The target is a TLDc domain-containing protein from the fungus Rhizophagus irregularis. Its binding site is a stretch of beta strands rich in aromatic and aliphatic side chains, bordered by charged residues and loops.

Target sequence: MNNPYEFKLILRGSRYGFSPRKFHKICDYQPHTISIIKVKDSDEIFGGYNPIIWKSDHGSFGTTKDSFIFSFKNKENVEENILSRAKYEEYAICNDSNFGSAFGCYEFVLCGGDNMGAETVCYGSVGEFSKSSVEEYEVFQIMNN

The starting design is a 63-residue minibinder: MPRRPDTLLDRLAREDGVRILPGDSPNRIIFEVPAEFLDEVIRRSPRVTPLPDGRVRLTLEAR

Structure prediction before any mutation:
């Protein structure tokens, strides 16, 4: 039995640029997206799933019980959480034109800005990375065939 | 048949044994990961099931 849904790549930073403006041009009002980054010179992958839409607001939040963030690191270091769901659903998604994919209250920002939060309040920590260390940034949308 | 450039999802599957898959709705996401990656998460989630190859499947679903 075939699964009718698939992940379609809608944004690749190395091709379209790593700017929040490019992210919002492509991703605003698109639901069910997975954002993923790859860290330079490392096995580290970080990401998040947003089941609702993105918007170019000035610091508003999307409410959802169903978002999550994640990280995958070298298997030798399995001490960190690899998956975290929002503890406070009201702040699950961060919508700000100065950032691309962002989760929580500026806690987990995958595109744009500098490192925003040292401590995650809405989500449990999945690790840290520097924006200058981003090798690749991809956003996928779940679509029905 | 033309080969698509590898995505980060392809690299995760090949290099880390981590698969992130869509479920049967836009709100259902399936993670298939080495069991050691979920030791702490397993304690918190009833939706983790073992796979024959020693990995585990975690299904996340909107409510």
């Amino acid at each position: 039995m075939n699964n009718p849904y698939e992940f379609k790549l809608i944004l690749r930073g190395s091709r379209y640029g790593f700017s929040p403006r490019k992210f919002h041009k492509i991703c605003d009002y698109q639901p069910h997206t997975i954002s993923i980054i790859k860290v330079k010179d490392s096995d580290e992958i970080f990401g998040g799933y947003n089941p609702i839409i993105w918007k170019s607001d000035h610091g508003s939040f999307g409410t959802t019980k169903d978002s999550f963030i994640f990280s995958f690191k070298n298997k030798e270091n399995v001490e960190e959480n690899i998956l975290s769901r929002a503890k406070y659903e009201e702040y699950a998604i961060c919508n700000d034109s100065n950032f691309g994919s962002a989760f929580g209250c500026y806690e987990f920002v995958l595109c744009g800005g500098d490192n925003m939060g040292a401590e995650t309040v809405c989500y449990g920590s999945v690790g840290e990375f520097s924006k200058s260390s981003v090798e690749e940034y991809e956003v996928f949308q779940i679509m029905n065939n | 048949m033309p080969r698509r450039p590898d995505t980060l999802l392809d690299r995760l599957a090949r290099e880390d044994g981590v698969r992130i898959l869509p479920g049967d709705s836009p709100n259902r996401i399936i993670f298939e990961v080495p069991a050691e990656f979920l030791d702490e998460v397993i304690r918190r989630s009833p939706r983790v099931t073992p796979l024959p190859d020693g990995r585990v499947r975690l299904t996340l679903e909107a409510r």

The binder's first helix lies against target Ile36, Ile45 and Phe140, while its strands cover target Phe7, Phe68, Phe70 and Phe72. Each mutant is made from the best design so far and compared with it. All structures and binding effects here are computed, and it would take experiments to confirm them.

The first mutant combines D24E, I29A, F37W and E40I, and ranks far lower than the start. It cannot be placed reliably on the target. Binder Ile29 normally rests against target Phe7, Tyr49 and Phe68, so alanine may leave a hollow there, while tryptophan may crowd the spot that Phe37 fills beside target Phe72 and Ile82.

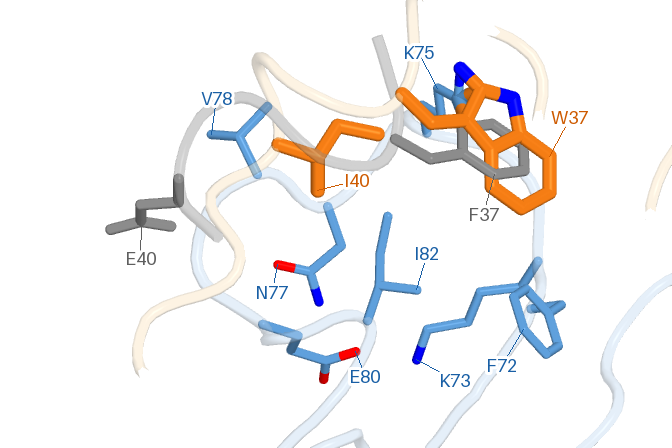
F37W and E40I with target Phe72, Lys75 and Ile82; old side chains are gray, new ones orange and target residues blue. Here and below, any dashes link polar atoms that lie close in one sampled model; a bond that most other predictions lack is treated as absent in the text.

With R11M, L21P, V33A and L60I, predicted affinity falls steeply, and no dependable complex emerges. Methionine cannot keep Arg11's salt bridge to target Glu135, and alanine offers target Phe72 less surface than Val33 does. Proline, which lacks a backbone NH, could also disrupt the binder's first strand.

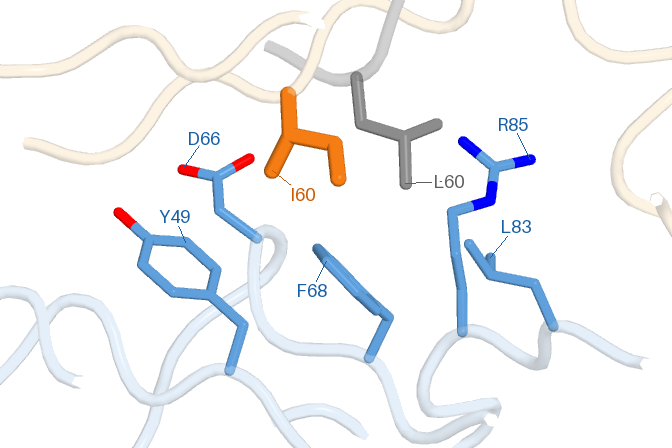
L60I beside target Phe68 and Leu83.

The combination of D6E, D16E, F31Y and F37Y scores far below the start. Its binding position is uncertain, but one suspect is F31Y. On the binder's second strand, Phe31 nestles among target Phe68, Phe70, Phe72 and Leu83, where an added hydroxyl might be buried without a hydrogen-bond partner.

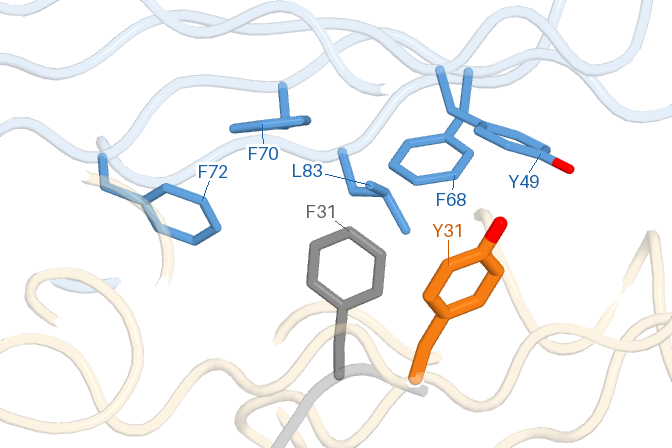
F31Y among target Phe68, Phe70, Phe72 and Leu83.

Together, L9I, V18I, F37R and R47E rank higher, and all four are carried forward. The isoleucines preserve existing contacts, Ile9 with target Phe7, Ile36 and Phe140, and Ile18 with target Phe72. Loop residue 37 gives up target Phe72 and Ile82, stays against Lys75 and gains a backbone hydrogen bond to Asn81. Binder Glu61 adds one to target Arg85. Arginine may suit this polar rim, though no single mutation can take the credit.

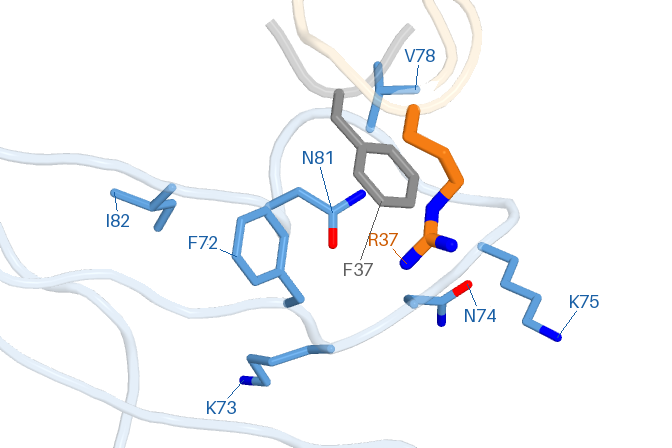
F37R near target Phe72, Lys75, Asn81 and Ile82.

Adding V33M and T59V gives a better predicted binder, which becomes the best design so far. By this stage, Val33 on the second strand has no lasting contact with the target, whereas the longer, flexible methionine reaches target Phe72. That plausibly helps. Position 59 stays off the interface, but could matter through the binder's fold.

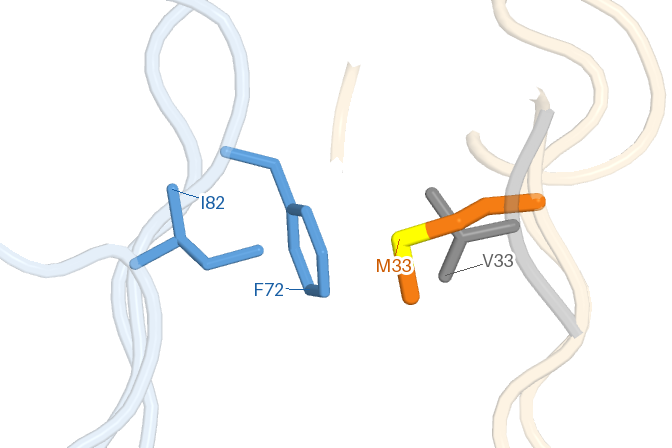
V33M with target Phe72 and Ile82.

The P5D and L12N mutant ranks far lower. Position 5 only grazes target Arg12 either way, but helix residue Leu12 leans on target Ile45 and Phe72, which asparagine hardly reaches. The binder shifts, and its Met33 loses Phe72 too. A small polar side chain seems a poor match for this greasy patch.

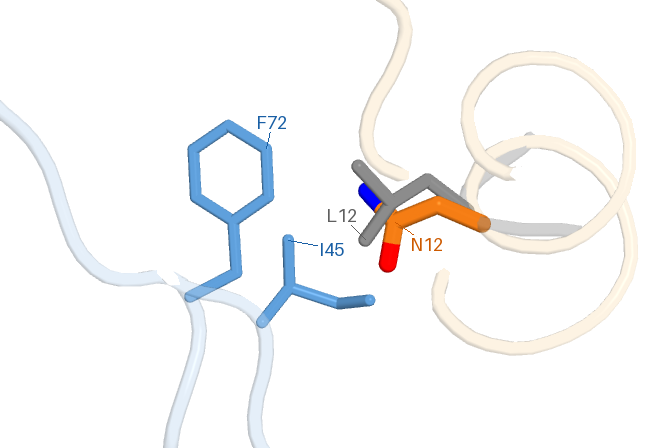
L12N facing target Ile45 and Phe72.

Pairing D16Y with M33W makes a poorer predicted binder. Unlike aspartate, Tyr16 engages target Asp43, Ile45 and Lys75, and Trp33 still meets target Phe72. However, binder Ile20 loses target Phe70. Perhaps the larger rings gain contacts at the edge while disturbing the fit in the middle.

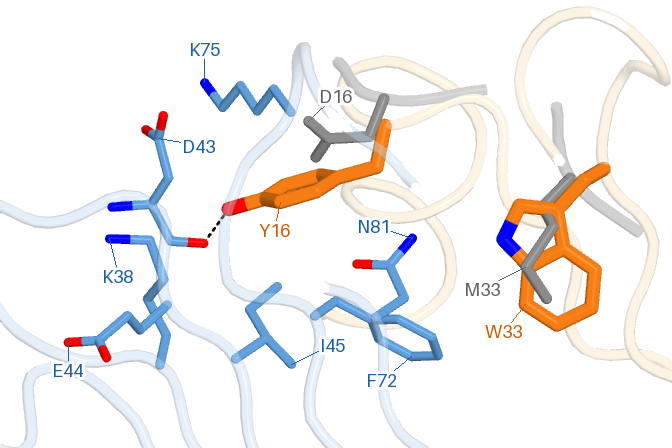
D16Y and M33W with target Asp43, Ile45, Phe72 and Lys75.

With T7Y and R11Q, the design scores far below the best so far and has no trustworthy placement. Loop residue Thr7 ordinarily sits against target Phe140, where tyrosine may be too bulky. Glutamine also removes the charge that pairs with target Glu135, and the two effects cannot be separated here.

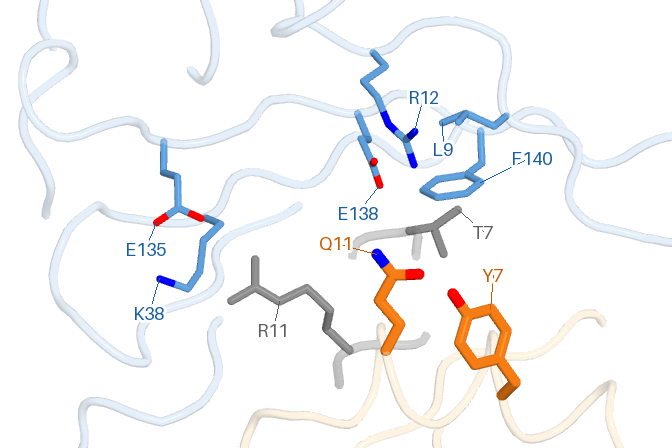
T7Y and R11Q, laid onto the earlier design's pose, near target Lys38, Glu135 and Phe140.

Under I18A and L38A, predicted affinity falls. Ala18 still touches target Phe72, and position 38 goes from no regular contact to brushing target Glu80. The contacts therefore explain little, although trimming two hydrophobic loop residues could bury less surface or loosen the binder itself.

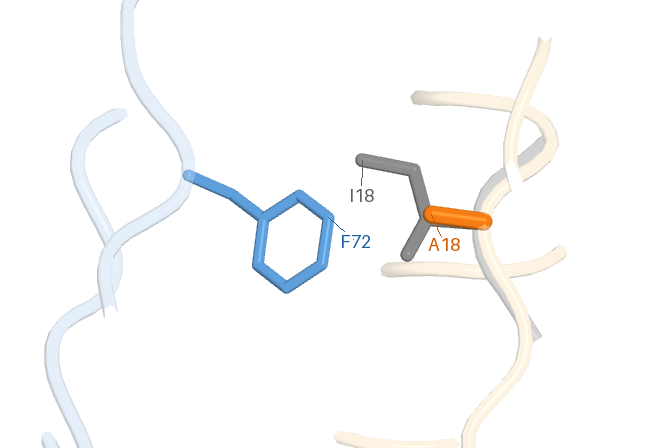
I18A next to target Phe72.

The D6R and I9L mutant ranks about level and is not kept. Binder residue 6 holds target Arg12 through a backbone hydrogen bond, which survives the charge reversal. Leucine at 9 covers target Phe7, Ile36 and Phe140 just as isoleucine does, suggesting that either shape fits.

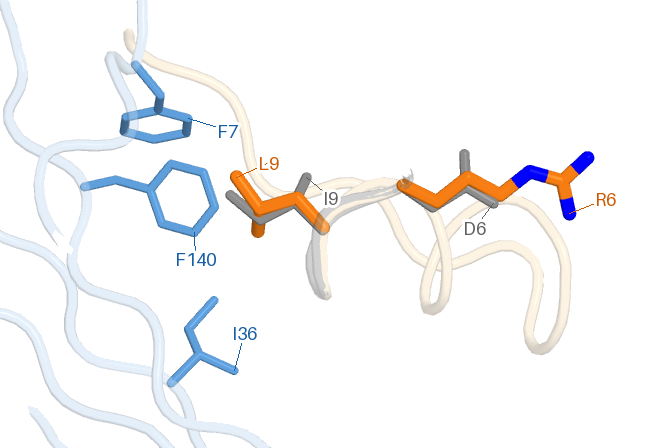
I9L and D6R, with target Phe7, Ile36 and Phe140.

Combining T7V and F31L yields a far poorer predicted binder, with no convincing bound arrangement. Valine removes Thr7's hydroxyl near target Phe140, and leucine takes away the ring facing target Phe68, Phe70 and Phe72. Alongside the earlier tyrosine mutant, this suggests that position 31 prefers phenylalanine, though neither substitution is tested alone.

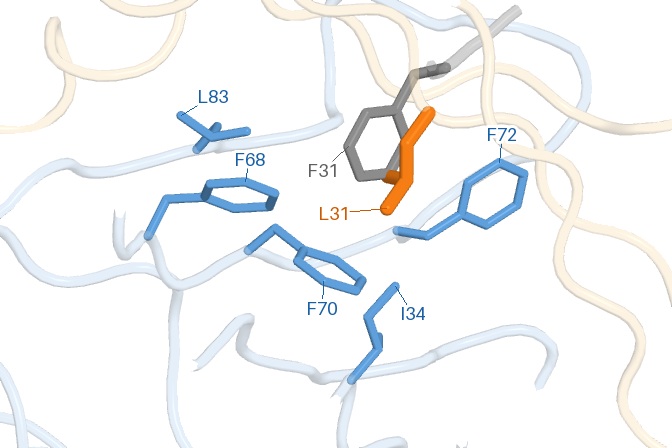
F31L surrounded by target Phe68, Phe70, Phe72 and Leu83.

Next come L8E and R11M, and predicted affinity drops sharply. The mutant's position on the target is unresolved. Helix residue Leu8 normally fits among target Ile36, Ile37, Lys38, Glu136 and Glu138, so glutamate would probably bury a negative charge beside acidic neighbours. Methionine also forfeits the salt bridge to target Glu135.

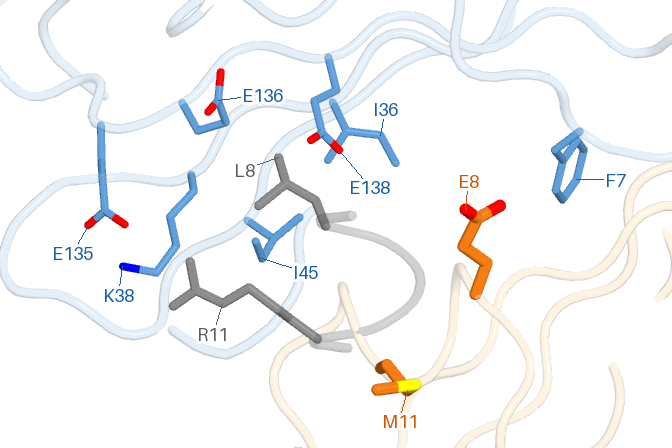
L8E and R11M, overlaid on the earlier design's pose, with target Ile36, Lys38, Glu135, Glu136 and Glu138.

The pair D6P and P26I leaves the ranking essentially unchanged and is set aside. Pro6 keeps the backbone hydrogen bond to target Arg12, and binder Pro5 gains another. Loop residue 26 retains target Tyr5 and His32 and picks up Ile142, but loses its backbone bond to Tyr49. These gains and losses may cancel.

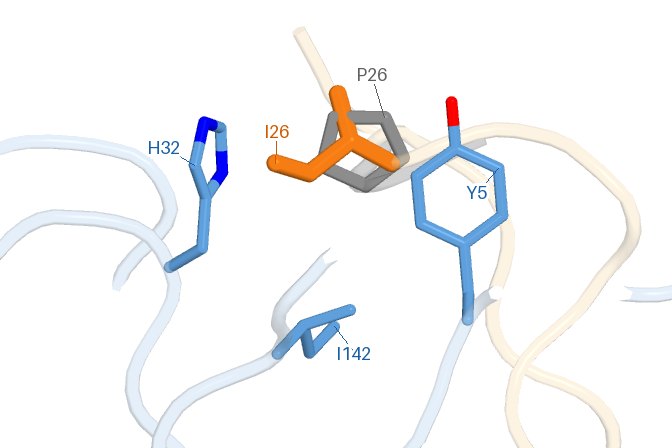
P26I with target Tyr5, His32 and Ile142.

A mutant carrying P5W, P22L, P26A and D39M ranks far lower, and where it would sit is unclear. Pro22, on the binder's first strand, normally lies along target Tyr5, Glu6 and Phe7 and makes a backbone bond to Asn3, while Pro26 meets target Tyr5 and His32. Replacing three prolines at once may cost both fit and rigidity.

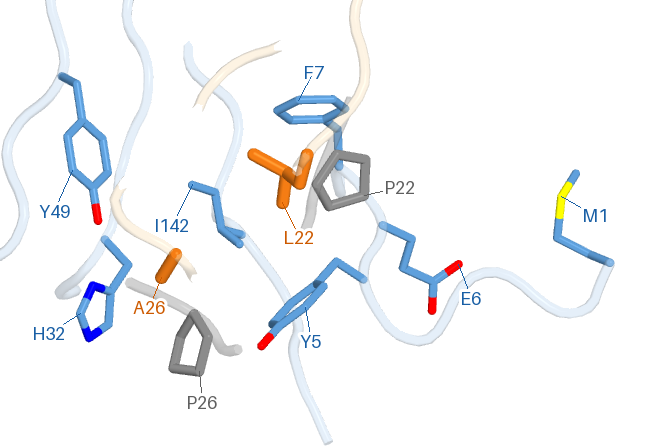
P22L and P26A near target Tyr5, Glu6, Phe7 and His32.

With R11W and P26V, predicted affinity holds about steady, so the best design so far stands. Trp11 trades the salt bridge to target Glu135 for contact with Lys38, Asp43 and Ile45. Val26 keeps proline's partners and adds target Ile142. The salt bridge thus appears dispensable, at least when new packing replaces it.

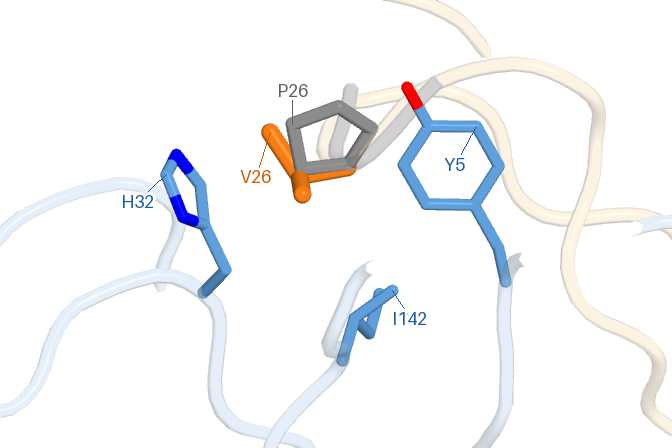
P26V beside target Tyr5, His32 and Ile142.

The L8V and L60I mutant scores about the same and is not adopted. Val8 exchanges target Ile37 for Ile45 and retains the backbone bond to Glu138. On the binder's fourth strand, Ile60 covers target Phe68 and Leu83 as leucine does. Both sites seem to tolerate a similar aliphatic side chain.

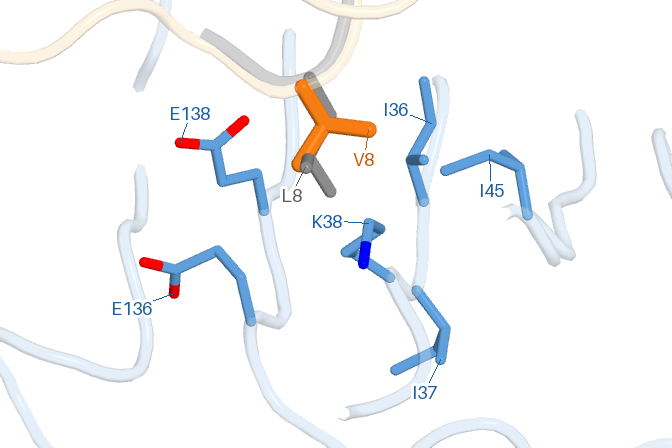
L8V among target Ile36, Ile37, Ile45 and Glu138.

With D6P and V41D, predicted affinity rises, and both mutations are kept. Binder Pro5 again joins residue 6 in bonding to target Arg12 through the backbone, and Arg11 regains its packing against target Lys38. Position 41, in the second helix, makes no consistent target contact before or after. Proline may stiffen the loop usefully, but D6P brings no net gain when paired with P26I, so Asp41 may contribute in a way the contacts do not reveal.

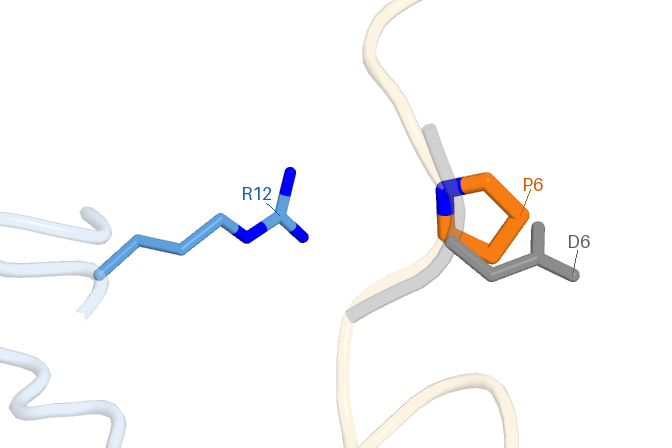
D6P next to target Arg12.

The best design overall carries D6P, L9I, V18I, V33M, F37R, V41D, R47E and T59V. It ranks far higher than the start, and its interface is predicted with confidence.

Final sequence: MPRRPPTLIDRLAREDGIRILPGDSPNRIIFEMPAERLDEDIRRSPEVTPLPDGRVRLVLEAR

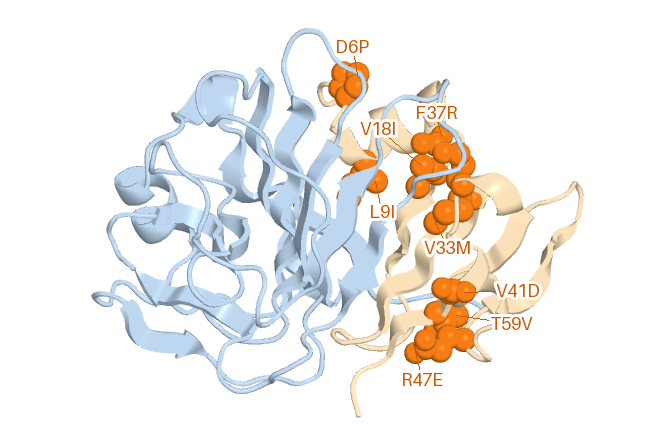
The final complex, with the target pale blue, the binder pale orange and side chains that differ from the start as orange spheres.

For this target, the predictions favor a binder that covers the strands with closely fitting hydrophobic side chains. That means aliphatic residues at binder positions 8, 9 and 12, facing target Ile36, Ile45 and the nearby phenylalanines. It also means phenylalanine at 31, supported by Ile18, Ile20, Ile29, Met33 and leucine or isoleucine at 60, across the target's aromatic cluster.

At the rim, they favor polar contacts: backbone hydrogen bonds from binder Pro5 and Pro6 to target Arg12 and from Pro22 to target Asn3, with Arg37 bonding to target Asn81 and Glu47 pairing with target Arg85. There is some freedom at binder position 11, which accepts arginine or tryptophan, and at 26, which accepts proline, valine or isoleucine.

Because the mutations come in groups, the cautions are inferences. The predictions argue against charged or polar residues at 8 and 12, alanine at 18 or 29, replacing Phe31, adding large rings at 16 and 33 together, and removing several prolines at once.